Client: One lysine on a target strand meets both chains of my antibody Fv. The target is a bacterial GIY-YIG domain-containing protein.

Target sequence: MYFTYILYSLINNQYYIGCTNNLNDRIKRHNSGKVRSTKSYKPWKLVYKEAYNTLSEARKRESQIKSWHKRATIEKLINGLIV

Starting Fv: VH: EVQLQQSGAELVRPGASVKLSCTASGFTFTDYSMHWVKQRPEQGLEWIGRIYVKYGYIRYAPKFQDKATITADTSSNTAYLQLSSLTSEDTAVYYCTRLDRGNGWKLDYWGQGTTLTVSS VL: DIQMTQTTSSLSASLGDRVTISCRASQDIYYNLNWYQQKPDGTVKLLIYYTDNLQSGVPSRFSGSGSGTDYSLTISNLEQEDIATYFCQQDLSEPLTFGGGTKLEIK

Folding the sequences together gives this model.
Amino acid sequence: MYFTYILYSLINNQYYIGCTNNLNDRIKRHNSGKVRSTKSYKPWKLVYKEAYNTLSEARKRESQIKSWHKRATIEKLINGLIV
Amino acid sequence: EVQLQQSGAELVRPGASVKLSCTASGFTFTDYSMHWVKQRPEQGLEWIGRIYVKYGYIRYAPKFQDKATITADTSSNTAYLQLSSLTSEDTAVYYCTRLDRGNGWKLDYWGQGTTLTVSS
Amino acid sequence: DIQMTQTTSSLSASLGDRVTISCRASQDIYYNLNWYQQKPDGTVKLLIYYTDNLQSGVPSRFSGSGSGTDYSLTISNLEQEDIATYFCQQDLSEPLTFGGGTKLEIK
């Protein structure tokens, strides 16, 4: 099982989009400072996830969400207003 | 100073409807979702639903979809919970609380609660 | 729906004690766990958000911990004002759900 996920920084209100096959371990790595791109703004809260059978599907969705480049669109997805 | 001031206690008959209010001050009302929570001693705390004030988008817990109506009035900074077809199961304390999904994602301030008694 | 269980409904302790209140989720909630205090007069306030973050104005003797499905609230150096009922709550998904509460009494 693979996940596309969105984290929210509790200190600077930014979003991070990623994918993983082990969501618990990945969140732990972000919040222990072991991920260079996110360590400066920990802690990070999981605010959205989607499950996929393959990594390819999860990465395609990750790239799609990243391509929006808009905070408002990400917030609509999180709140169930768009797909 | 953030405040959520709820309307006073209600005593109503079975089959009636009631509309409870929660008036906000000390923050930008439209930046928040307003949530309603029911408390009975034997049932604990139950989330009824919420309204995103800015957009008017409403979500209910499945148990309350045919019981509760949540609205908000931005001109008075007031959220409302209407309960219909009242029965003894609706006797409870009802709380309003706020959440900002763009700032902390927490139910950080609660109203004082409104006691509803449904009695013949 | 995610069910939250607090198996201890009532707990007696002495002033100055360290007490731990447990909470279990029916599925992984990925640290999305909050704690609330309800005083006897009905007043509710947030204590801890996102497992272990202390809300502003809450005394440092309160702390949270946990992961996965298992979470706890710890009160060190128990004071008279800590007489209350404590609720856990998940905010991973709607409907938001609460534990049944743990009533803390001073013996």
């Amino acid at each position: 099982m693979y996940f596309t996920y969105i984290l929210y920084s509790l200190i600077n209100n930014q979003y991070y989009i990623g994918c993983t096959n082990n969501l618990n371990d990945r969140i732990k790595r972000h919040n222990s400072g072991k991920v260079r791109s996110t360590k400066s703004y920990k802690p990070w809260k999981l605010v959205y996830k989607e499950a996929y059978n393959t990594l390819s599907e999860a990465r395609k969705r990750e790239s799609q969400i990243k391509s929006w480049h808009k905070r408002a669109t990400i917030e609509k997805l999180i709140n169930g207003l768009i797909v | 100073e953030v405040q959520l001031q709820q309307s006073g206690a209600e005593l109503v008959r079975p089959g009636a409807s009631v509309k409870l209010s929660c008036t906000a001050s000390g923050f930008t009302f439209t930046d928040y979702s307003m949530h309603w929570v029911k408390q009975r001693p034997e049932q604990g705390l139950e989330w009824i639903g919420r309204i995103y004030v800015k957009y008017g988008y409403i979500r209910y817990a499945p148990k309350f979809q045919d019981k509760a109506t949540i609205t908000a009035d931005t001109s008075s900074n007031t959220a409302y919970l209407q309960l219909s077809s009242l029965t003894s199961e609706d006797t409870a304390v009802y709380y309003c609380t706020r959440l900002d999904r763009g700032n902390g994602w927490k139910l950080d301030y609660w109203g004082q609660g409104t006691t509803l008694t449904v009695s013949s | 729906d995610i069910q939250m269980t607090q198996t201890t409904s009532s707990l007696s302790a002495s002033l100055g004690d360290r007490v731990t209140i447990s909470c279990r989720a029916s599925q992984d909630i990925y640290y999305n766990l909050n704690w609330y205090q309800q005083k006897p007069d009905g007043t509710v306030k947030l204590l801890i958000y996102y497992t272990d973050n202390l809300q502003s104005g809450v005394p440092s003797r309160f702390s949270g911990s946990g992961s996965g499905t298992d979470y706890s609230l710890t009160i060190s150096n128990l004071e008279q004002e800590d007489i209350a009922t404590y609720f856990c709550q998940q905010d991973l998904s709607e409907p938001l759900t609460f534990g049944g509460g743990t009533k803390l009494e001073i013996k």

Consultant: That is K45, which touches heavy-chain (HC) W105 and light-chain (LC) N32, Y50 and D91. Numbering is sequential along each chain, and residues without HC or LC are the target's. Every structure and binding outcome here is computed, not measured.

Client: The first trial is LC Y to V at position 50, in CDR-L2. The tyrosine touches L10, W44 and K45 and hydrogen-bonds to W44's backbone. Should binding be worse?

Consultant: No, it is predicted to improve, making this the baseline. Valine keeps L10 and K45, and LC Y49 gains L10. A compact hydrophobic group may fit better, despite losing W44.

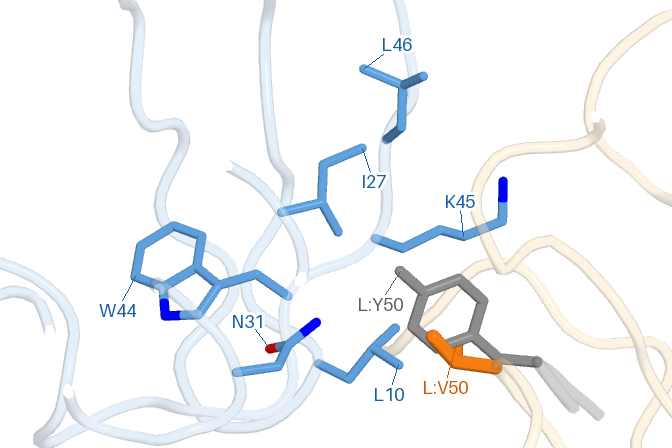
LC Y to V at position 50, old side chain gray and new orange, with target L10, W44 and K45 in blue. Here and below, any dashes link polar atoms that lie close in one sampled model; the text follows the consensus of the predictions, so the two can differ.

Client: LC N32 hydrogen-bonds to K45. How does N to E at position 32 compare with the baseline?

Consultant: Predicted binding is far weaker, with no reliable pose. Glutamate could in principle pair with lysine, but may be too long here.

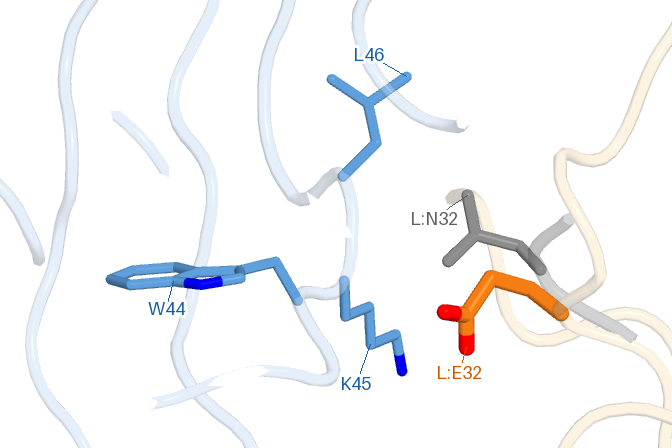
LC N to E at position 32, near K45 and L46.

Client: LC V50 rests against L10 and K45. What is the effect of V to D at position 50?

Consultant: Strongly unfavourable in the prediction, and the pose is uncertain. Burying a charge against those carbon-rich side chains is probably costly.

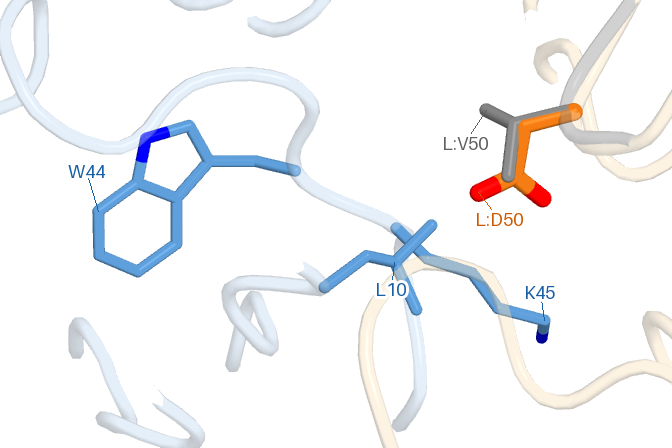
LC V to D at position 50, overlaid on the earlier pose by L10 and K45.

Client: In CDR-H3, HC R101 hydrogen-bonds to N79 and, through its backbone, Y8. Should R to G at position 101 weaken binding?

Consultant: No, predicted binding is about the same. Glycine has no stable contact, HC G102 loses its bonds to Y8 and N13, and HC W105 loses I78. A new bond from HC N103 to N79 may compensate.

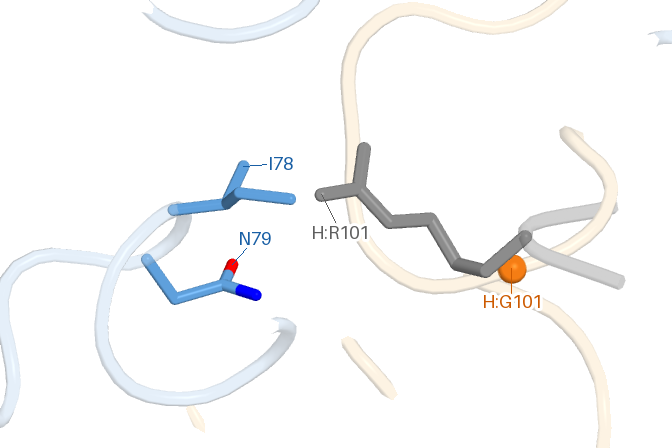
HC R to G at position 101, near I78 and N79.

Client: How does replacing that same arginine, HC R to L at position 101, compare?

Consultant: It is expected to bind much like the baseline. Leucine only grazes Y8, while HC Y52 bonds to N79. Arginine seems replaceable, though it stays.

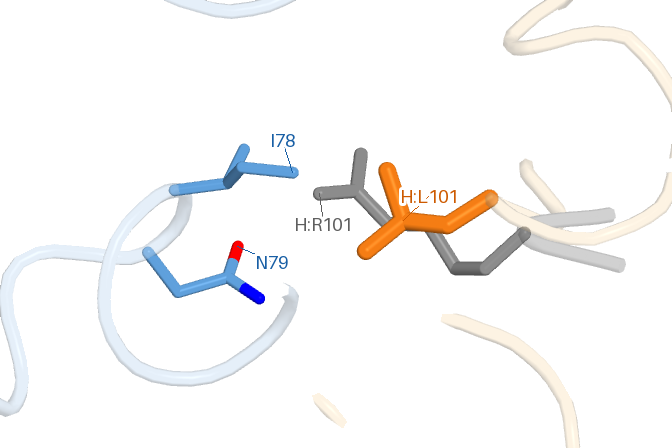
HC R to L at position 101, near I78 and N79.

Client: In CDR-L1, LC Y30 lies against L23, N24, I27, L46 and K49. Characterise Y to W at position 30.

Consultant: Unfavourable: modelled binding suffers. Tryptophan touches the same residues, so contacts don't explain it; perhaps the larger ring fits awkwardly.

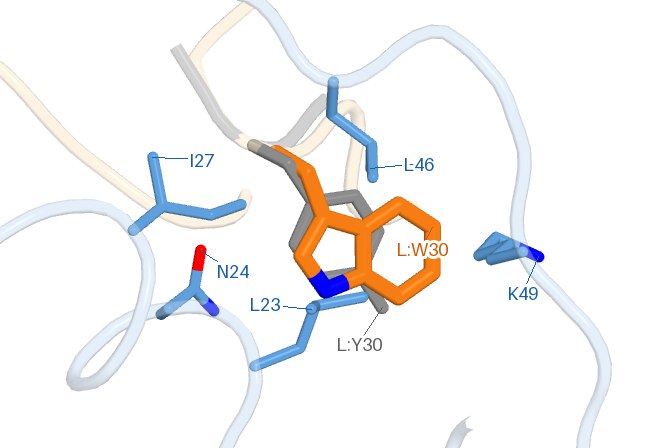
LC Y to W at position 30, among L23, I27 and L46.

Client: This trial combines HC R to Y at position 101, LC V to Y at position 50 and LC N to Y at position 53. The originals contact Y8 and N79, L10 and K45, and P43, respectively. Should it bind worse?

Consultant: Yes, worse in the prediction. HC Y101 bonds to N79, LC Y50 regains W44, and LC Y53 touches P43. Undoing the earlier valine gain may contribute, but the effects aren't separated.

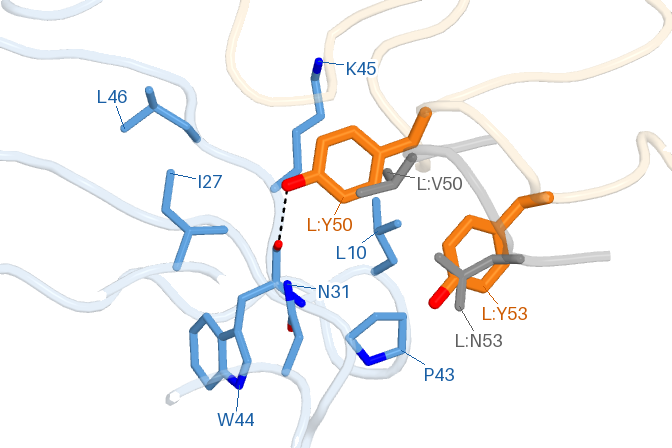
LC V to Y at position 50 and N to Y at position 53, near P43, W44 and K45.

Client: In CDR-H2, HC Y57 leans on L81. Describe binding with Y to T at position 57.

Consultant: Predicted binding roughly matches the baseline. Threonine makes no lasting contact, suggesting that touching L81 adds little.

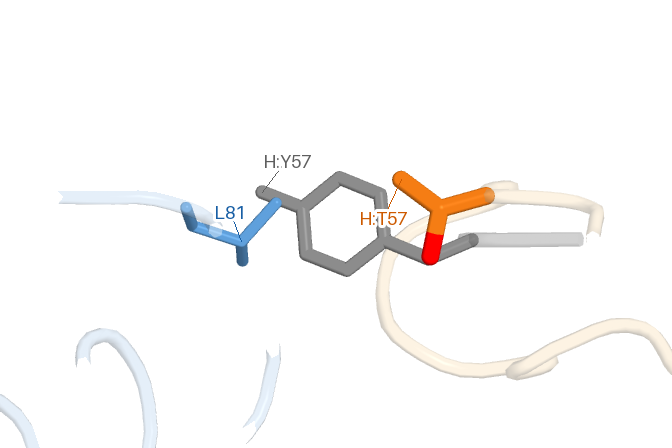
HC Y to T at position 57, near L81.

Client: What about HC W to L at position 105, LC Y to E at position 30 and LC N to K at position 32? The tryptophan contacts Y8, K45, V47 and I78, the tyrosine covers the patch around I27, and the asparagine bonds to K45.

Consultant: Very unfavourable: predicted binding drops sharply, without a dependable pose. Lost aromatic packing or repulsion from K45 could contribute, but no single substitution can be blamed.

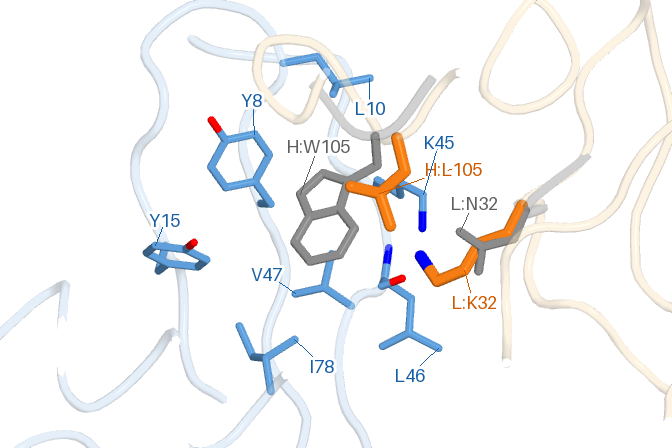
HC W to L at position 105 and LC N to K at position 32, overlaid on the earlier pose by Y8, K45 and V47.

Client: HC Y55 just brushes E75. Should Y to Q at position 55 bind worse?

Consultant: No, about the same is predicted. Glutamine holds no steady contact, and HC Y52 gains a bond to N79. The position looks peripheral.

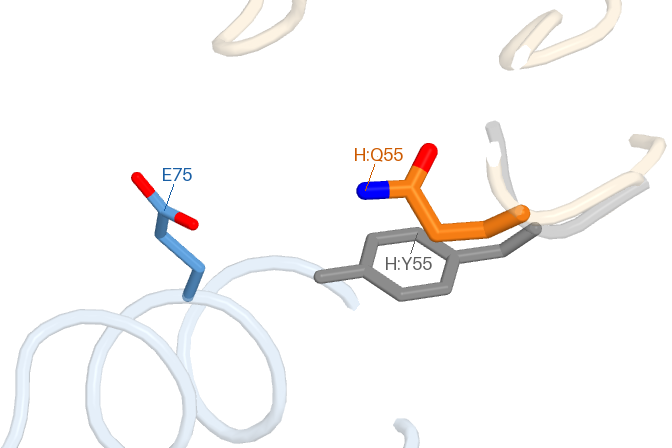
HC Y to Q at position 55, near E75.

Client: Returning to HC Y57, against L81, how does Y to L at position 57 compare?

Consultant: Modelled binding is essentially unchanged. Leucine retains L81, yet threonine does as well without it, so the position appears tolerant. Tyrosine stays.

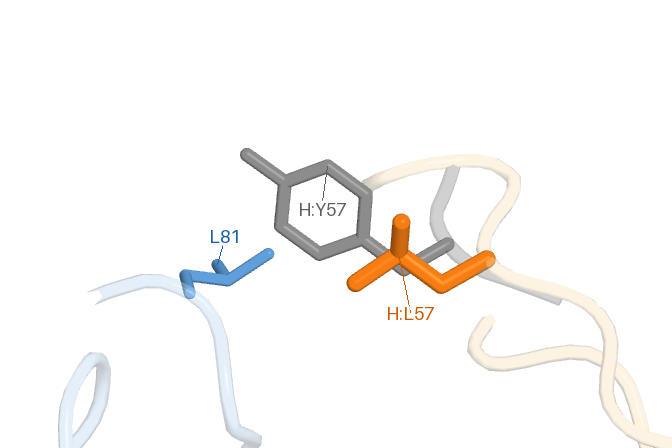
HC Y to L at position 57, near L81.

Client: Characterise HC G to Y at position 102 with LC D to F at position 28 and LC Y to F at position 30. The glycine's backbone bonds to Y8 and N13, the aspartate bonds to N24, and the tyrosine covers the I27 patch.

Consultant: Favourable: predicted binding improves, and all three enter the baseline. HC Y102 keeps the backbone bonds, LC F30 keeps the patch, and LC F28 lies against N24. LC Y31 and LC S67 gain hydrogen bonds to N24, while HC R101 loses its bond to N79. A better fit around N24 may help, though no substitution earns individual credit.

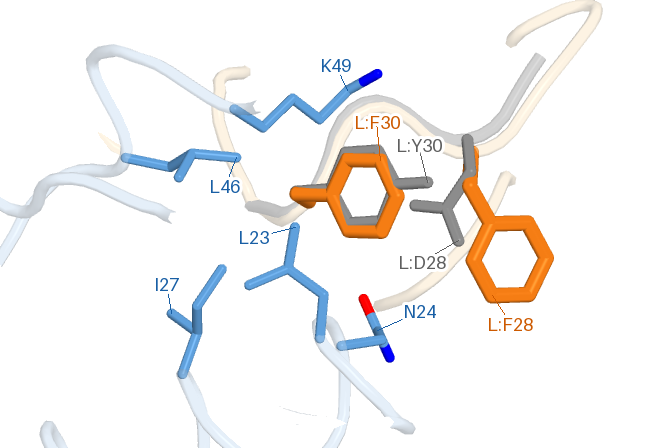
LC D to F at position 28 and Y to F at position 30, near N24, I27 and L46.

Client: In CDR-L3, LC D91 forms a salt bridge with K45. Should D to Q at position 91 bind worse?

Consultant: Yes, far worse by prediction. Glutamine still touches K45 and makes a backbone hydrogen bond with it, so the lost charge pairing is the likely cause.

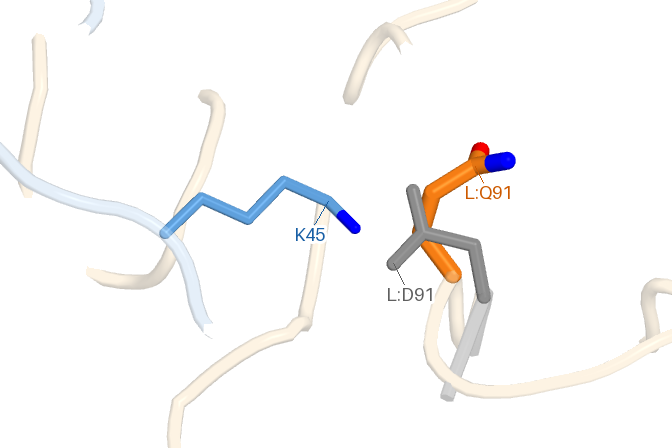
LC D to Q at position 91, beside K45.

Client: Describe HC N to G at position 103 with LC Y to R at position 31 and LC N to L at position 32. HC N103 grazes Y8 and N13, LC Y31 bonds to N24 and touches I27 and K28, and LC N32 bonds to K45.

Consultant: It is predicted to bind far more weakly, with no trustworthy pose. Leucine's side chain cannot hydrogen-bond to K45, and arginine might repel K28, but neither explanation is isolated.

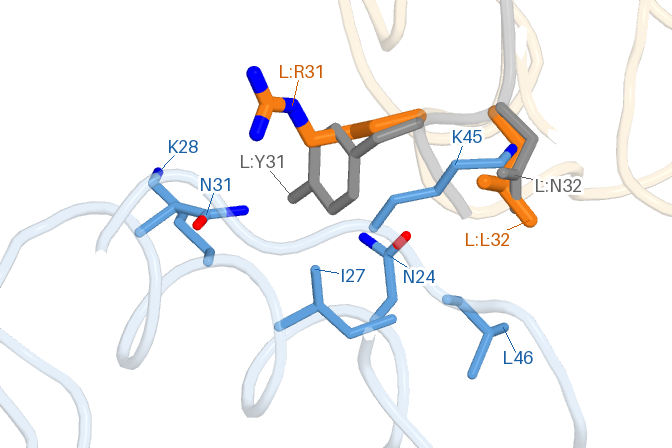
LC Y to R at position 31 and N to L at position 32, overlaid on the earlier pose by K28 and K45.

Client: LC N53 sits against P43. What does N to L at position 53 do?

Consultant: It is favourable: computed binding improves, and leucine joins the baseline. It still touches P43, while LC Y49 and LC V50 lose their packing with L10. A nonpolar side chain plausibly suits the proline ring better.

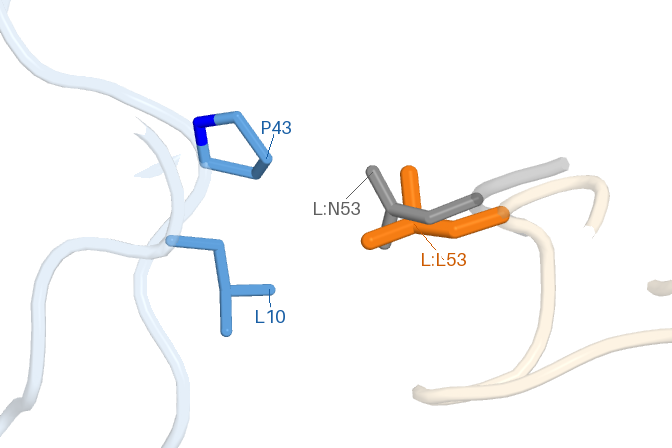
LC N to L at position 53, near L10 and P43.

Client: Consider HC Y to R at position 57, LC F to R at position 28 and, in the framework, LC Y to E at position 49. The originals touch L81, N24 and, faintly, L10. Should binding be worse?

Consultant: Yes, much worse is predicted. HC R57 bonds to G80's backbone, LC R28 and LC E49 only skim N24 and L10, and LC N32 loses its bond to K45. That loss and reduced packing at N24 may matter, though the substitutions' shares are unknown.

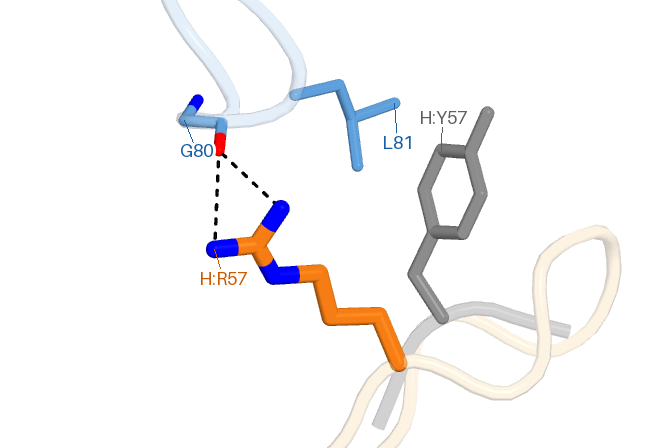
HC Y to R at position 57, near G80 and L81.

Client: HC G104 lightly touches Y8 and L10. How does G to R at position 104 compare?

Consultant: Expected binding is weaker than the baseline's. Arginine merely brushes Y8, Y15, E75 and N79, perhaps adding bulk without finding a firm partner.

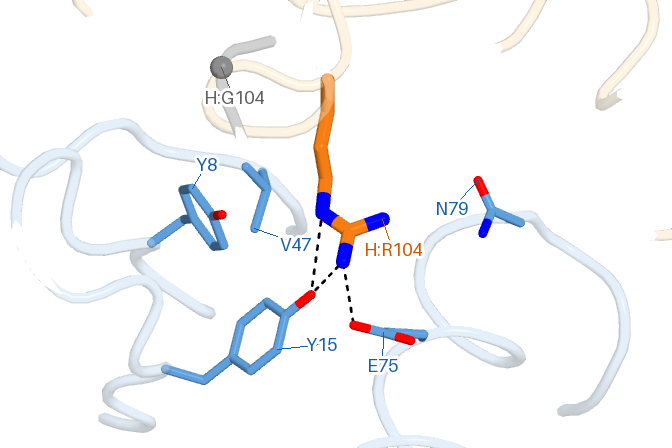
HC G to R at position 104, with the old binder overlaid on the new pose, near Y8, Y15, E75 and N79.

Client: Which design comes out best?

Consultant: The one carrying HC Y102 with LC F28, LC F30, LC V50 and LC L53. It is predicted to bind far better than the start, with a confidently modelled interface.

Final Fv: VH: EVQLQQSGAELVRPGASVKLSCTASGFTFTDYSMHWVKQRPEQGLEWIGRIYVKYGYIRYAPKFQDKATITADTSSNTAYLQLSSLTSEDTAVYYCTRLDRYNGWKLDYWGQGTTLTVSS VL: DIQMTQTTSSLSASLGDRVTISCRASQFIFYNLNWYQQKPDGTVKLLIYVTDLLQSGVPSRFSGSGSGTDYSLTISNLEQEDIATYFCQQDLSEPLTFGGGTKLEIK

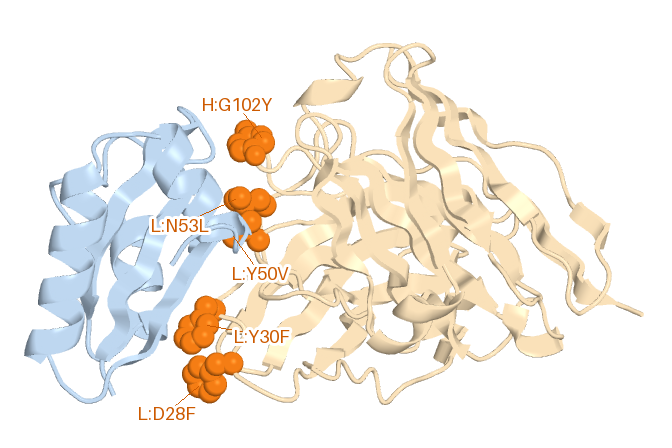
The final complex, target pale blue and binder pale orange, with substituted side chains as orange spheres.

Client: What does this target want from a binder?

Consultant: The predictions favour surrounding K45 with an acidic partner at LC 91, a short neutral amide at LC 32 and a compact hydrophobic residue at LC 50. Nearby, they prefer leucine to asparagine at LC 53, against P43. HC W105 spans Y8, K45, V47 and I78 and looks worth keeping, though it is never changed alone.

Along the helix bearing N24 and I27, the favoured design has aromatics at LC 28, 30 and 31. Its two phenylalanines and HC Y102 are supported only as a group. HC 55, 57 and 101 tolerate the single substitutions tried, without gain.

The predictions argue against losing the salt bridge, putting tryptophan at LC 30 or arginine at HC 104, and adding acids at LC 32 or 50 simply because a lysine is close.